Researcher: The target is ATP phosphoribosyltransferase from the Terrabacteria group, possibly a single domain of it: MIKIAMTKGRIQNQSMTLLKKAGYDILPILSMGRALQVKTADDFEFIFGKANDVVTFLEHGIVDVGFVGKDTLEDNDFKDYYELADLKIGNCCFALAAPPAYRKKEFQARKRIASKYPKVTKKYFETQKEDVEIIKLEGSVELGPVVGLSDAIVDLVETGNTLAANGLEIIARISEVSTRLIVNKSSFKFKEKEILEMVRRLNDVK

The starting binder is a nanobody, numbered sequentially along its chain: QVQLVESGGGLVQVGGSLRLSCVVSGSTGEPIIMGWYRQAPGKRREMVADITLYGSTDYAGSVKGRFTISRDNAKKTSYLQMNNVKPEDTGVYYCRLLSGDAYWGQGTQVTVSS

Modeller: Nothing here is measured; every structure and every effect on binding is a model's prediction.

Researcher: Should I expect D50Y, in the binder's CDR2, to boost binding?

Modeller: No, expect a steep decline, with no dependable binding pose. In the starting design, the binder's Asp50 lies against Tyr82, on a strand of the target, and forms a hydrogen bond with it. Tyrosine can also hydrogen bond, but its polar group sits at the far end of a bulky ring. The pairing probably depends on the short reach of aspartate.

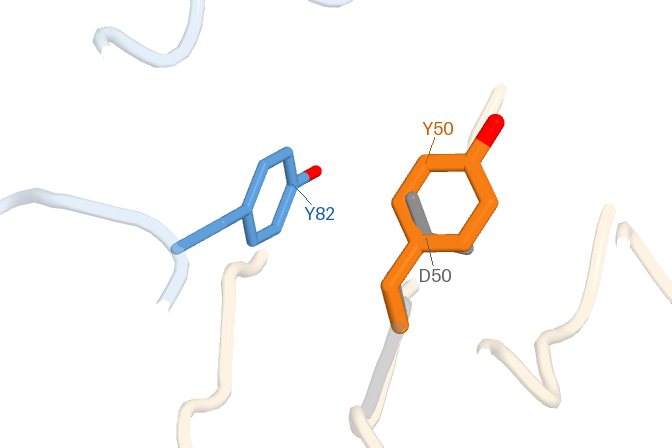
D50Y is overlaid on the earlier pose beside the target's Tyr82, with the old side chain gray, the new one orange and target residues blue. Throughout, dashed lines are the polar contacts of just the one model drawn; the description keeps to bonds found in a majority of the models.

Researcher: Tell me whether S56I, also in CDR2, improves affinity.

Modeller: No, predicted affinity drops sharply, and the model cannot place this variant with confidence. The binder's Ser56 touches the target's Tyr82 and hydrogen bonds to the backbone of Glu83. Isoleucine is larger and has no hydroxyl, so it may crowd the strand while leaving that backbone group without a partner.

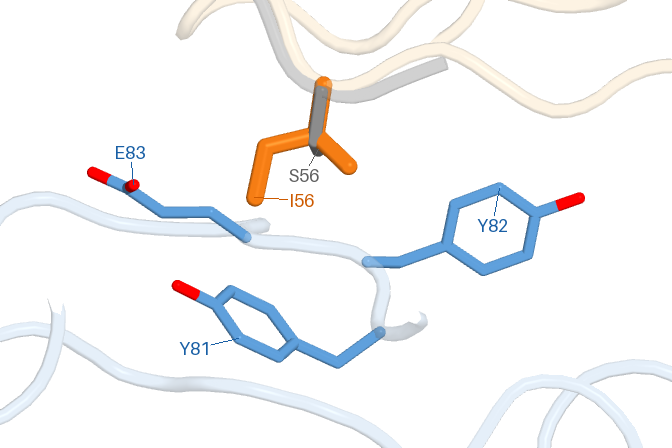
S56I is overlaid on the earlier pose near the target's Tyr81, Tyr82 and Glu83.

Researcher: How does T52P, in the same loop, fare against the best design so far?

Modeller: It is predicted to fare far worse, with no reliable pose. The binder's Thr52 sits against the target's Tyr82 and Leu84 and makes another hydrogen bond to the Glu83 backbone. Proline cannot donate a hydrogen bond, and its ring restricts the binder's own backbone. Either could upset the way CDR2 meets the strand.

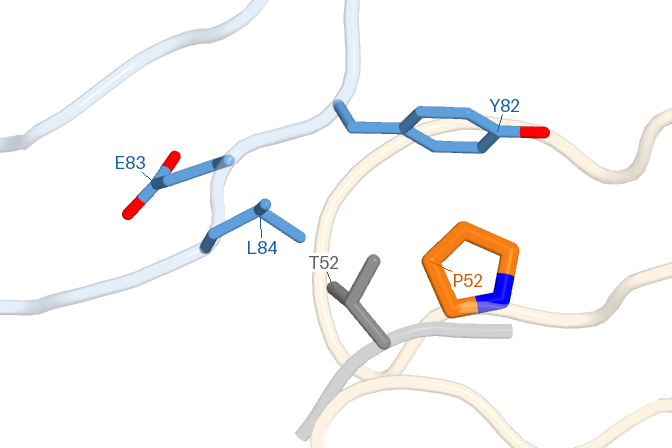
T52P is shown with the target's Tyr82, Glu83 and Leu84.

Researcher: Would I32V, in CDR1, be a step backward?

Modeller: Yes, predicted binding worsens greatly, and the pose becomes uncertain. The binder's Ile32 makes a hydrophobic contact with Leu196, on a target helix. Valine keeps the branching but is one carbon shorter, so it may not reach as well. That contact alone hardly explains so large a loss.

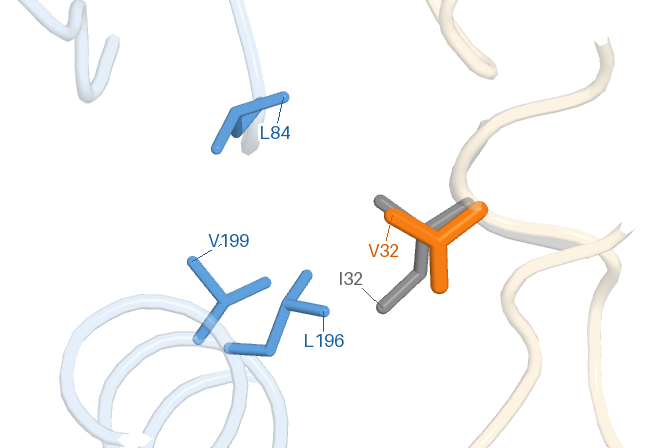
I32V is overlaid on the earlier pose near the target's Leu84, Leu196 and Val199.

Researcher: Should I expect a boost from I33L, next door?

Modeller: No, expect a large decline, again without a trustworthy pose. The binder's Ile33 touches both Leu84 on the target's strand and Phe188 on a helix. Leucine has the same size and oily character but branches farther from the backbone. I infer that shape matters here, and that being hydrophobic is not enough.

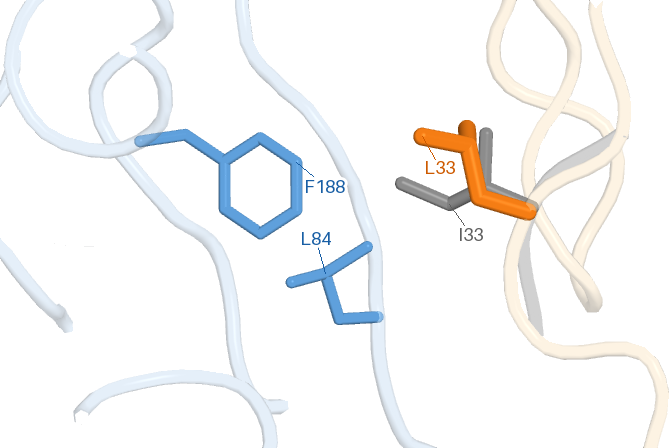
I33L is overlaid on the earlier pose with the target's Leu84 and Phe188.

Researcher: Does G100V, in CDR3, improve affinity?

Modeller: No, predicted affinity holds about steady. The binder's Gly100 only grazes the target's Leu196, whereas valine rests against Arg200. There seems to be room for a side chain, but a small hydrophobic group may gain little beside a flexible, charged arginine. The mutation is not kept, and the starting design remains the best so far.

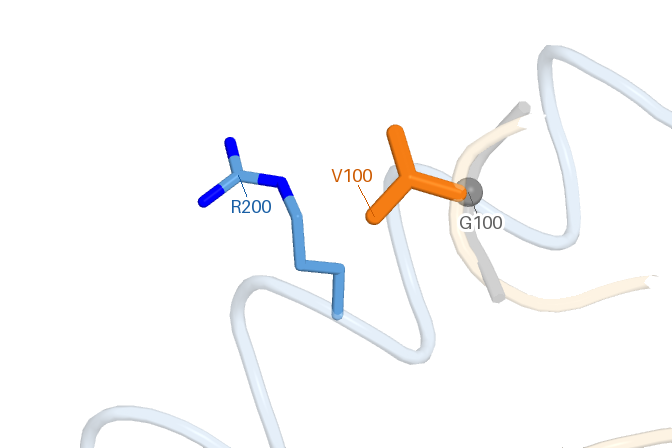
G100V is shown beside the target's Arg200.

Researcher: How does Y54A, back in CDR2, compare with the best design so far?

Modeller: It fares much worse in the prediction, which yields no convincing pose. The binder's Tyr54 lies along the target's strand, touching Glu83, Leu84, Ala85 and Asp86. A flat ring can cover an extended stretch like this, while alanine offers only a methyl group. Losing that coverage is the likely cause.

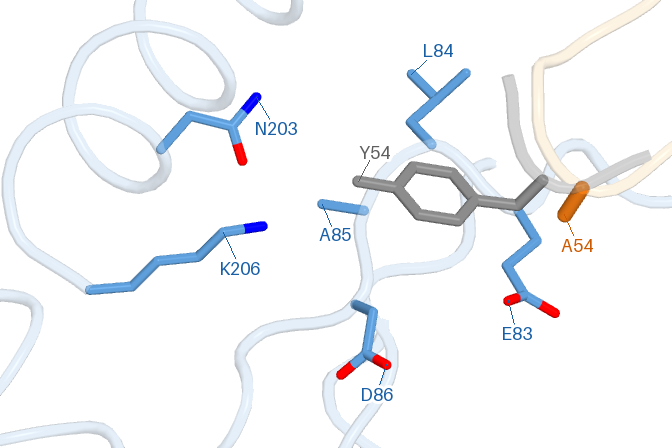
Y54A is shown with the target's Glu83, Leu84, Ala85, Asp86, Asn203 and Lys206.

Researcher: Would L98N, in CDR3, set this binder back?

Modeller: No, it is a predicted step forward, and the variant becomes the best design so far. The binder's Leu98 contacts the target's Phe188, Glu192 and Leu196, while asparagine keeps only Leu196. Elsewhere, the binder's Ile32 gains a contact with the target's Val199, and Ile33 loses its contact with Leu84.

These contacts do not clearly account for the gain. A polar side chain may be more comfortable near the charged Glu192, or may let the neighbouring loops settle differently.

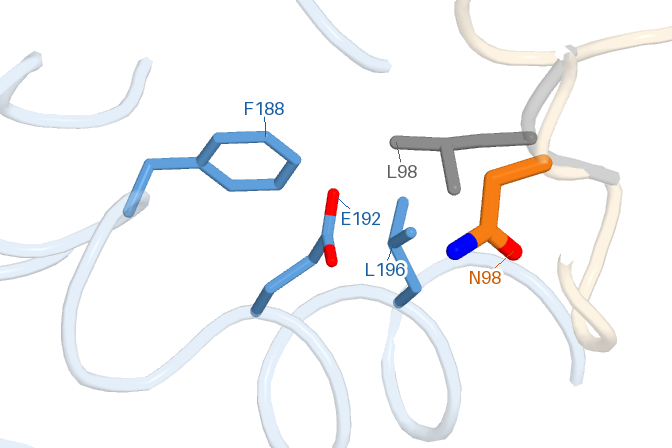
L98N is shown with the target's Phe188, Glu192 and Leu196.

Researcher: With Asn98 in place, should I expect D58E, in CDR2, to strengthen binding?

Modeller: No, expect a major decline. In the best design so far, the binder's Asp58 lies against the target's Tyr82 and Lys185 and forms salt bridges with Lys185 and Lys189. The variant adopts a different pose, in which Glu58 touches the target's Arg200 and comes close to the like-charged Glu197.

Glutamate keeps the negative charge but carries it one carbon farther out. That suggests the lysine pair needs the charge at a particular distance. Aspartate stays.

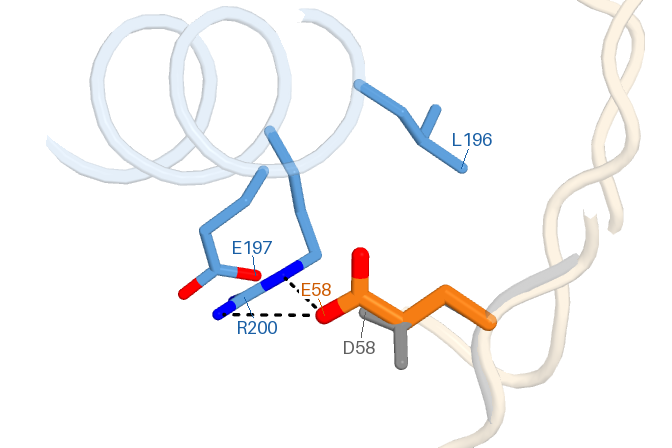
D58E is shown with the old binder overlaid on the new pose, near the target's Leu196, Glu197 and Arg200.

Researcher: Tell me whether S56T raises affinity for the target.

Modeller: Yes, predicted affinity improves, and the mutation is carried forward alongside L98N. Like serine, the binder's Thr56 touches the target's Tyr82 and hydrogen bonds to the Glu83 backbone. It also packs against Glu83 and against Tyr81, in the loop leading into the strand.

Threonine adds a methyl group while keeping the hydroxyl. Set beside the predicted loss with isoleucine, this suggests that a little extra bulk helps provided the hydrogen bond survives.

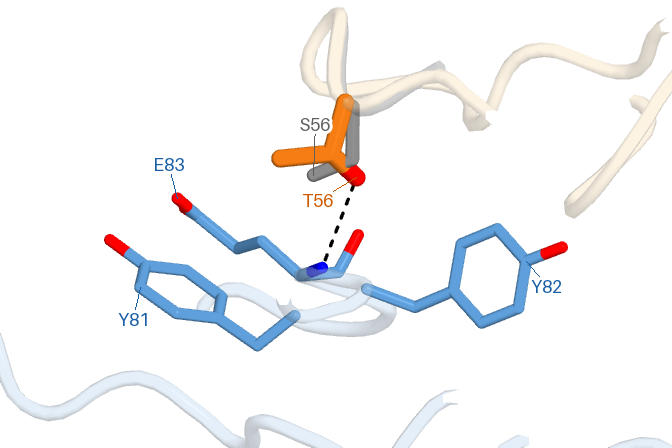
S56T is shown with the target's Tyr81, Tyr82 and Glu83.

Researcher: How does Y54W fare against the best design so far?

Modeller: It is predicted to fare far worse, and no pose stands out as reliable. In the best design so far, the binder's Tyr54 still covers the target's Glu83 to Asp86 and also hydrogen bonds to the Asp86 backbone. Tryptophan is aromatic too, but it is wider and lacks the hydroxyl. It probably cannot match both the fit and the hydrogen bond.

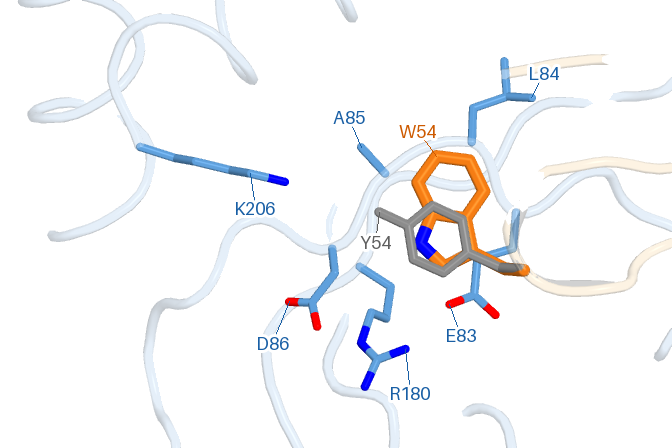
Y54W is overlaid on the earlier pose near the target's Glu83 to Asp86, Arg180 and Lys206.

Researcher: Would Y54K be a step backward?

Modeller: Yes, modelled binding worsens badly, leaving the pose in doubt. Lysine might seem suited to the target's acidic Glu83 and Asp86, but a thin, flexible chain is a poor substitute for a ring lying along the strand. Taken with alanine and tryptophan, the result suggests that this position depends on tyrosine's particular shape and hydroxyl together.

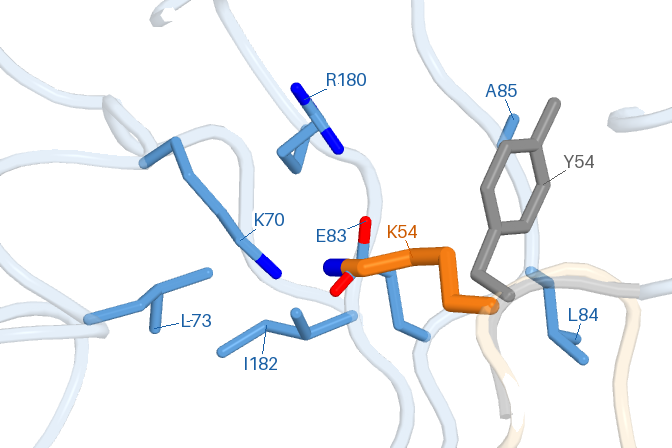
Y54K is overlaid on the earlier pose near the target's Lys70, Leu73, Glu83, Leu84, Ala85, Arg180 and Ile182.

Researcher: Should I expect a boost from N98L, which restores leucine with Thr56 present?

Modeller: No, expect a steep decline, with no credible pose. The binder's Asn98 touches only the target's Leu196, so leucine would seem the more natural partner. Yet both directions of the swap favor asparagine. The starting design has a pose with leucine here, so the severity may depend on the Thr56 background; the contacts do not explain it. Asn98 stays.

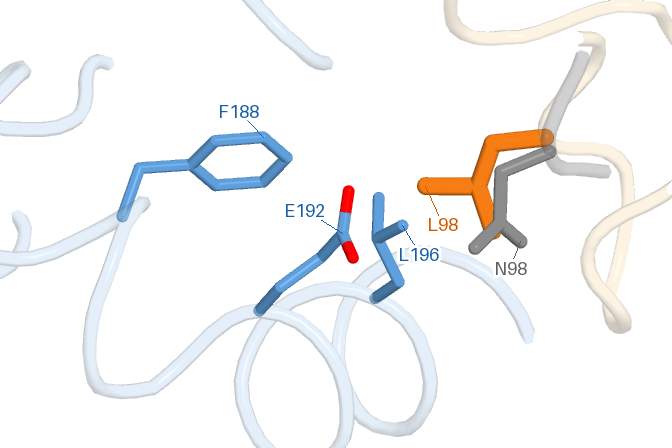
N98L is overlaid on the earlier pose with the target's Phe188, Glu192 and Leu196.

Researcher: Does T57W, in CDR2, improve this binder's affinity?

Modeller: Yes, computed affinity improves, making this variant, with Thr56 and Asn98, the best design so far. The binder's residue 57 hydrogen bonds to the target's Lys185 through its own backbone both before and after, which may be why so different a side chain is tolerated. The tryptophan ring makes no evident new contact with the target. It might steady the loop, but the contacts leave the gain unexplained.

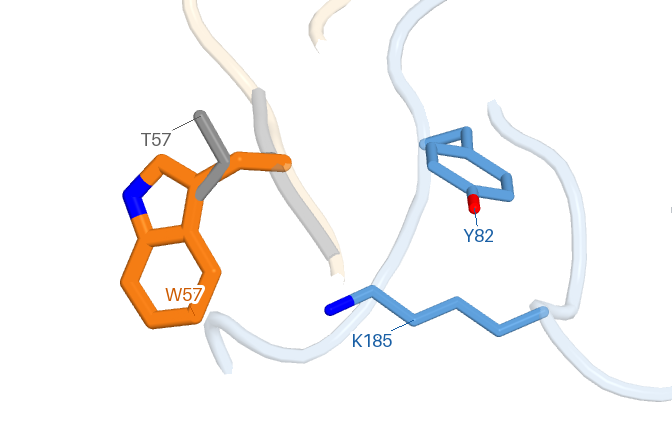
T57W is shown with the target's Tyr82 and Lys185.

Researcher: How does S99L, in CDR3, compare with the best design so far?

Modeller: It is predicted to fare much worse, and the model finds no secure pose. The binder's Ser99 only brushes the target's Arg200, so a lost contact is an unlikely cause. Leucine might disturb the shape of CDR3 or leave a hydrophobic group exposed to water. Serine stays.

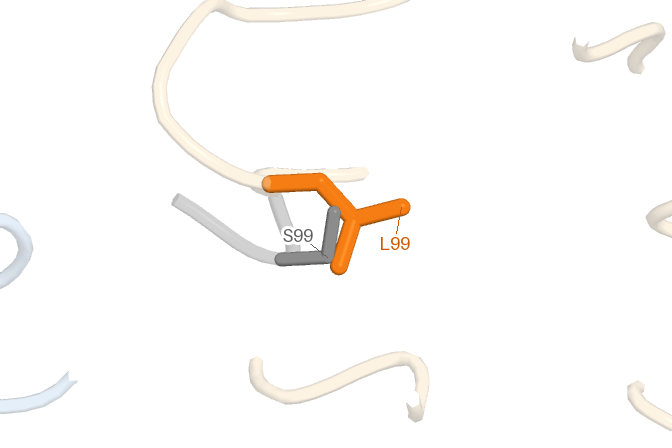
S99L is overlaid on the earlier pose, with no target residue close enough to be drawn.

Researcher: Which design is best overall?

Modeller: The one carrying S56T, T57W and L98N. It is predicted to bind far better than the start, and its interface is modelled with confidence. Its sequence is: QVQLVESGGGLVQVGGSLRLSCVVSGSTGEPIIMGWYRQAPGKRREMVADITLYGTWDYAGSVKGRFTISRDNAKKTSYLQMNNVKPEDTGVYYCRLNSGDAYWGQGTQVTVSS

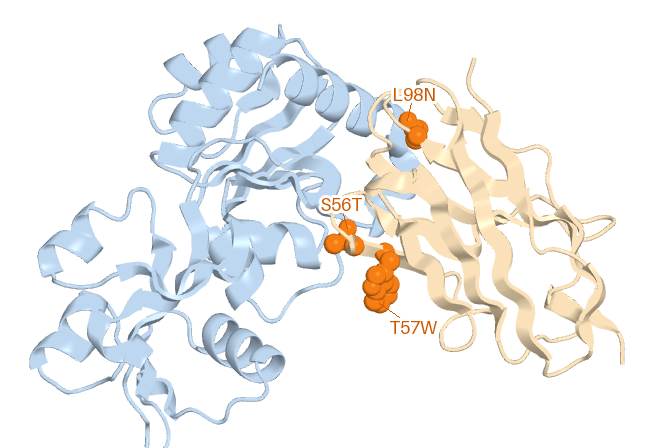
The whole final complex has the target in pale blue, the binder in pale orange and the side chains that differ from the start as orange spheres.

Researcher: What does this target want from a binder?

Modeller: The predictions favor a close fit of CDR2 along the target's Tyr81 to Asp86. On the binder, that means a short aspartate at 50 to hydrogen bond with Tyr82, small hydroxyl-bearing threonines at 52 and 56 for the Glu83 backbone, and tyrosine at 54 to cover the strand and reach the Asp86 backbone.

Against the helices, they favor aspartate at binder position 58 for the target's Lys185 and Lys189. Position 57 holds Lys185 through its backbone and does better as tryptophan than threonine. The binder's Arg96 forms a salt bridge with the target's Glu192, though no variant tests it.

The hydrophobic contacts favor isoleucine at binder position 32, against the target's Leu84, Leu196 and Val199, and at 33, against Tyr82 and Phe188. In CDR3, the predictions prefer polar asparagine at 98 and serine at 99 to leucine, while valine at 100 adds nothing evident.

They argue against removing the groups that hydrogen bond to the strand, replacing Tyr54, or assuming that a similar side chain will do. Even I32V, I33L and D58E bring large predicted losses.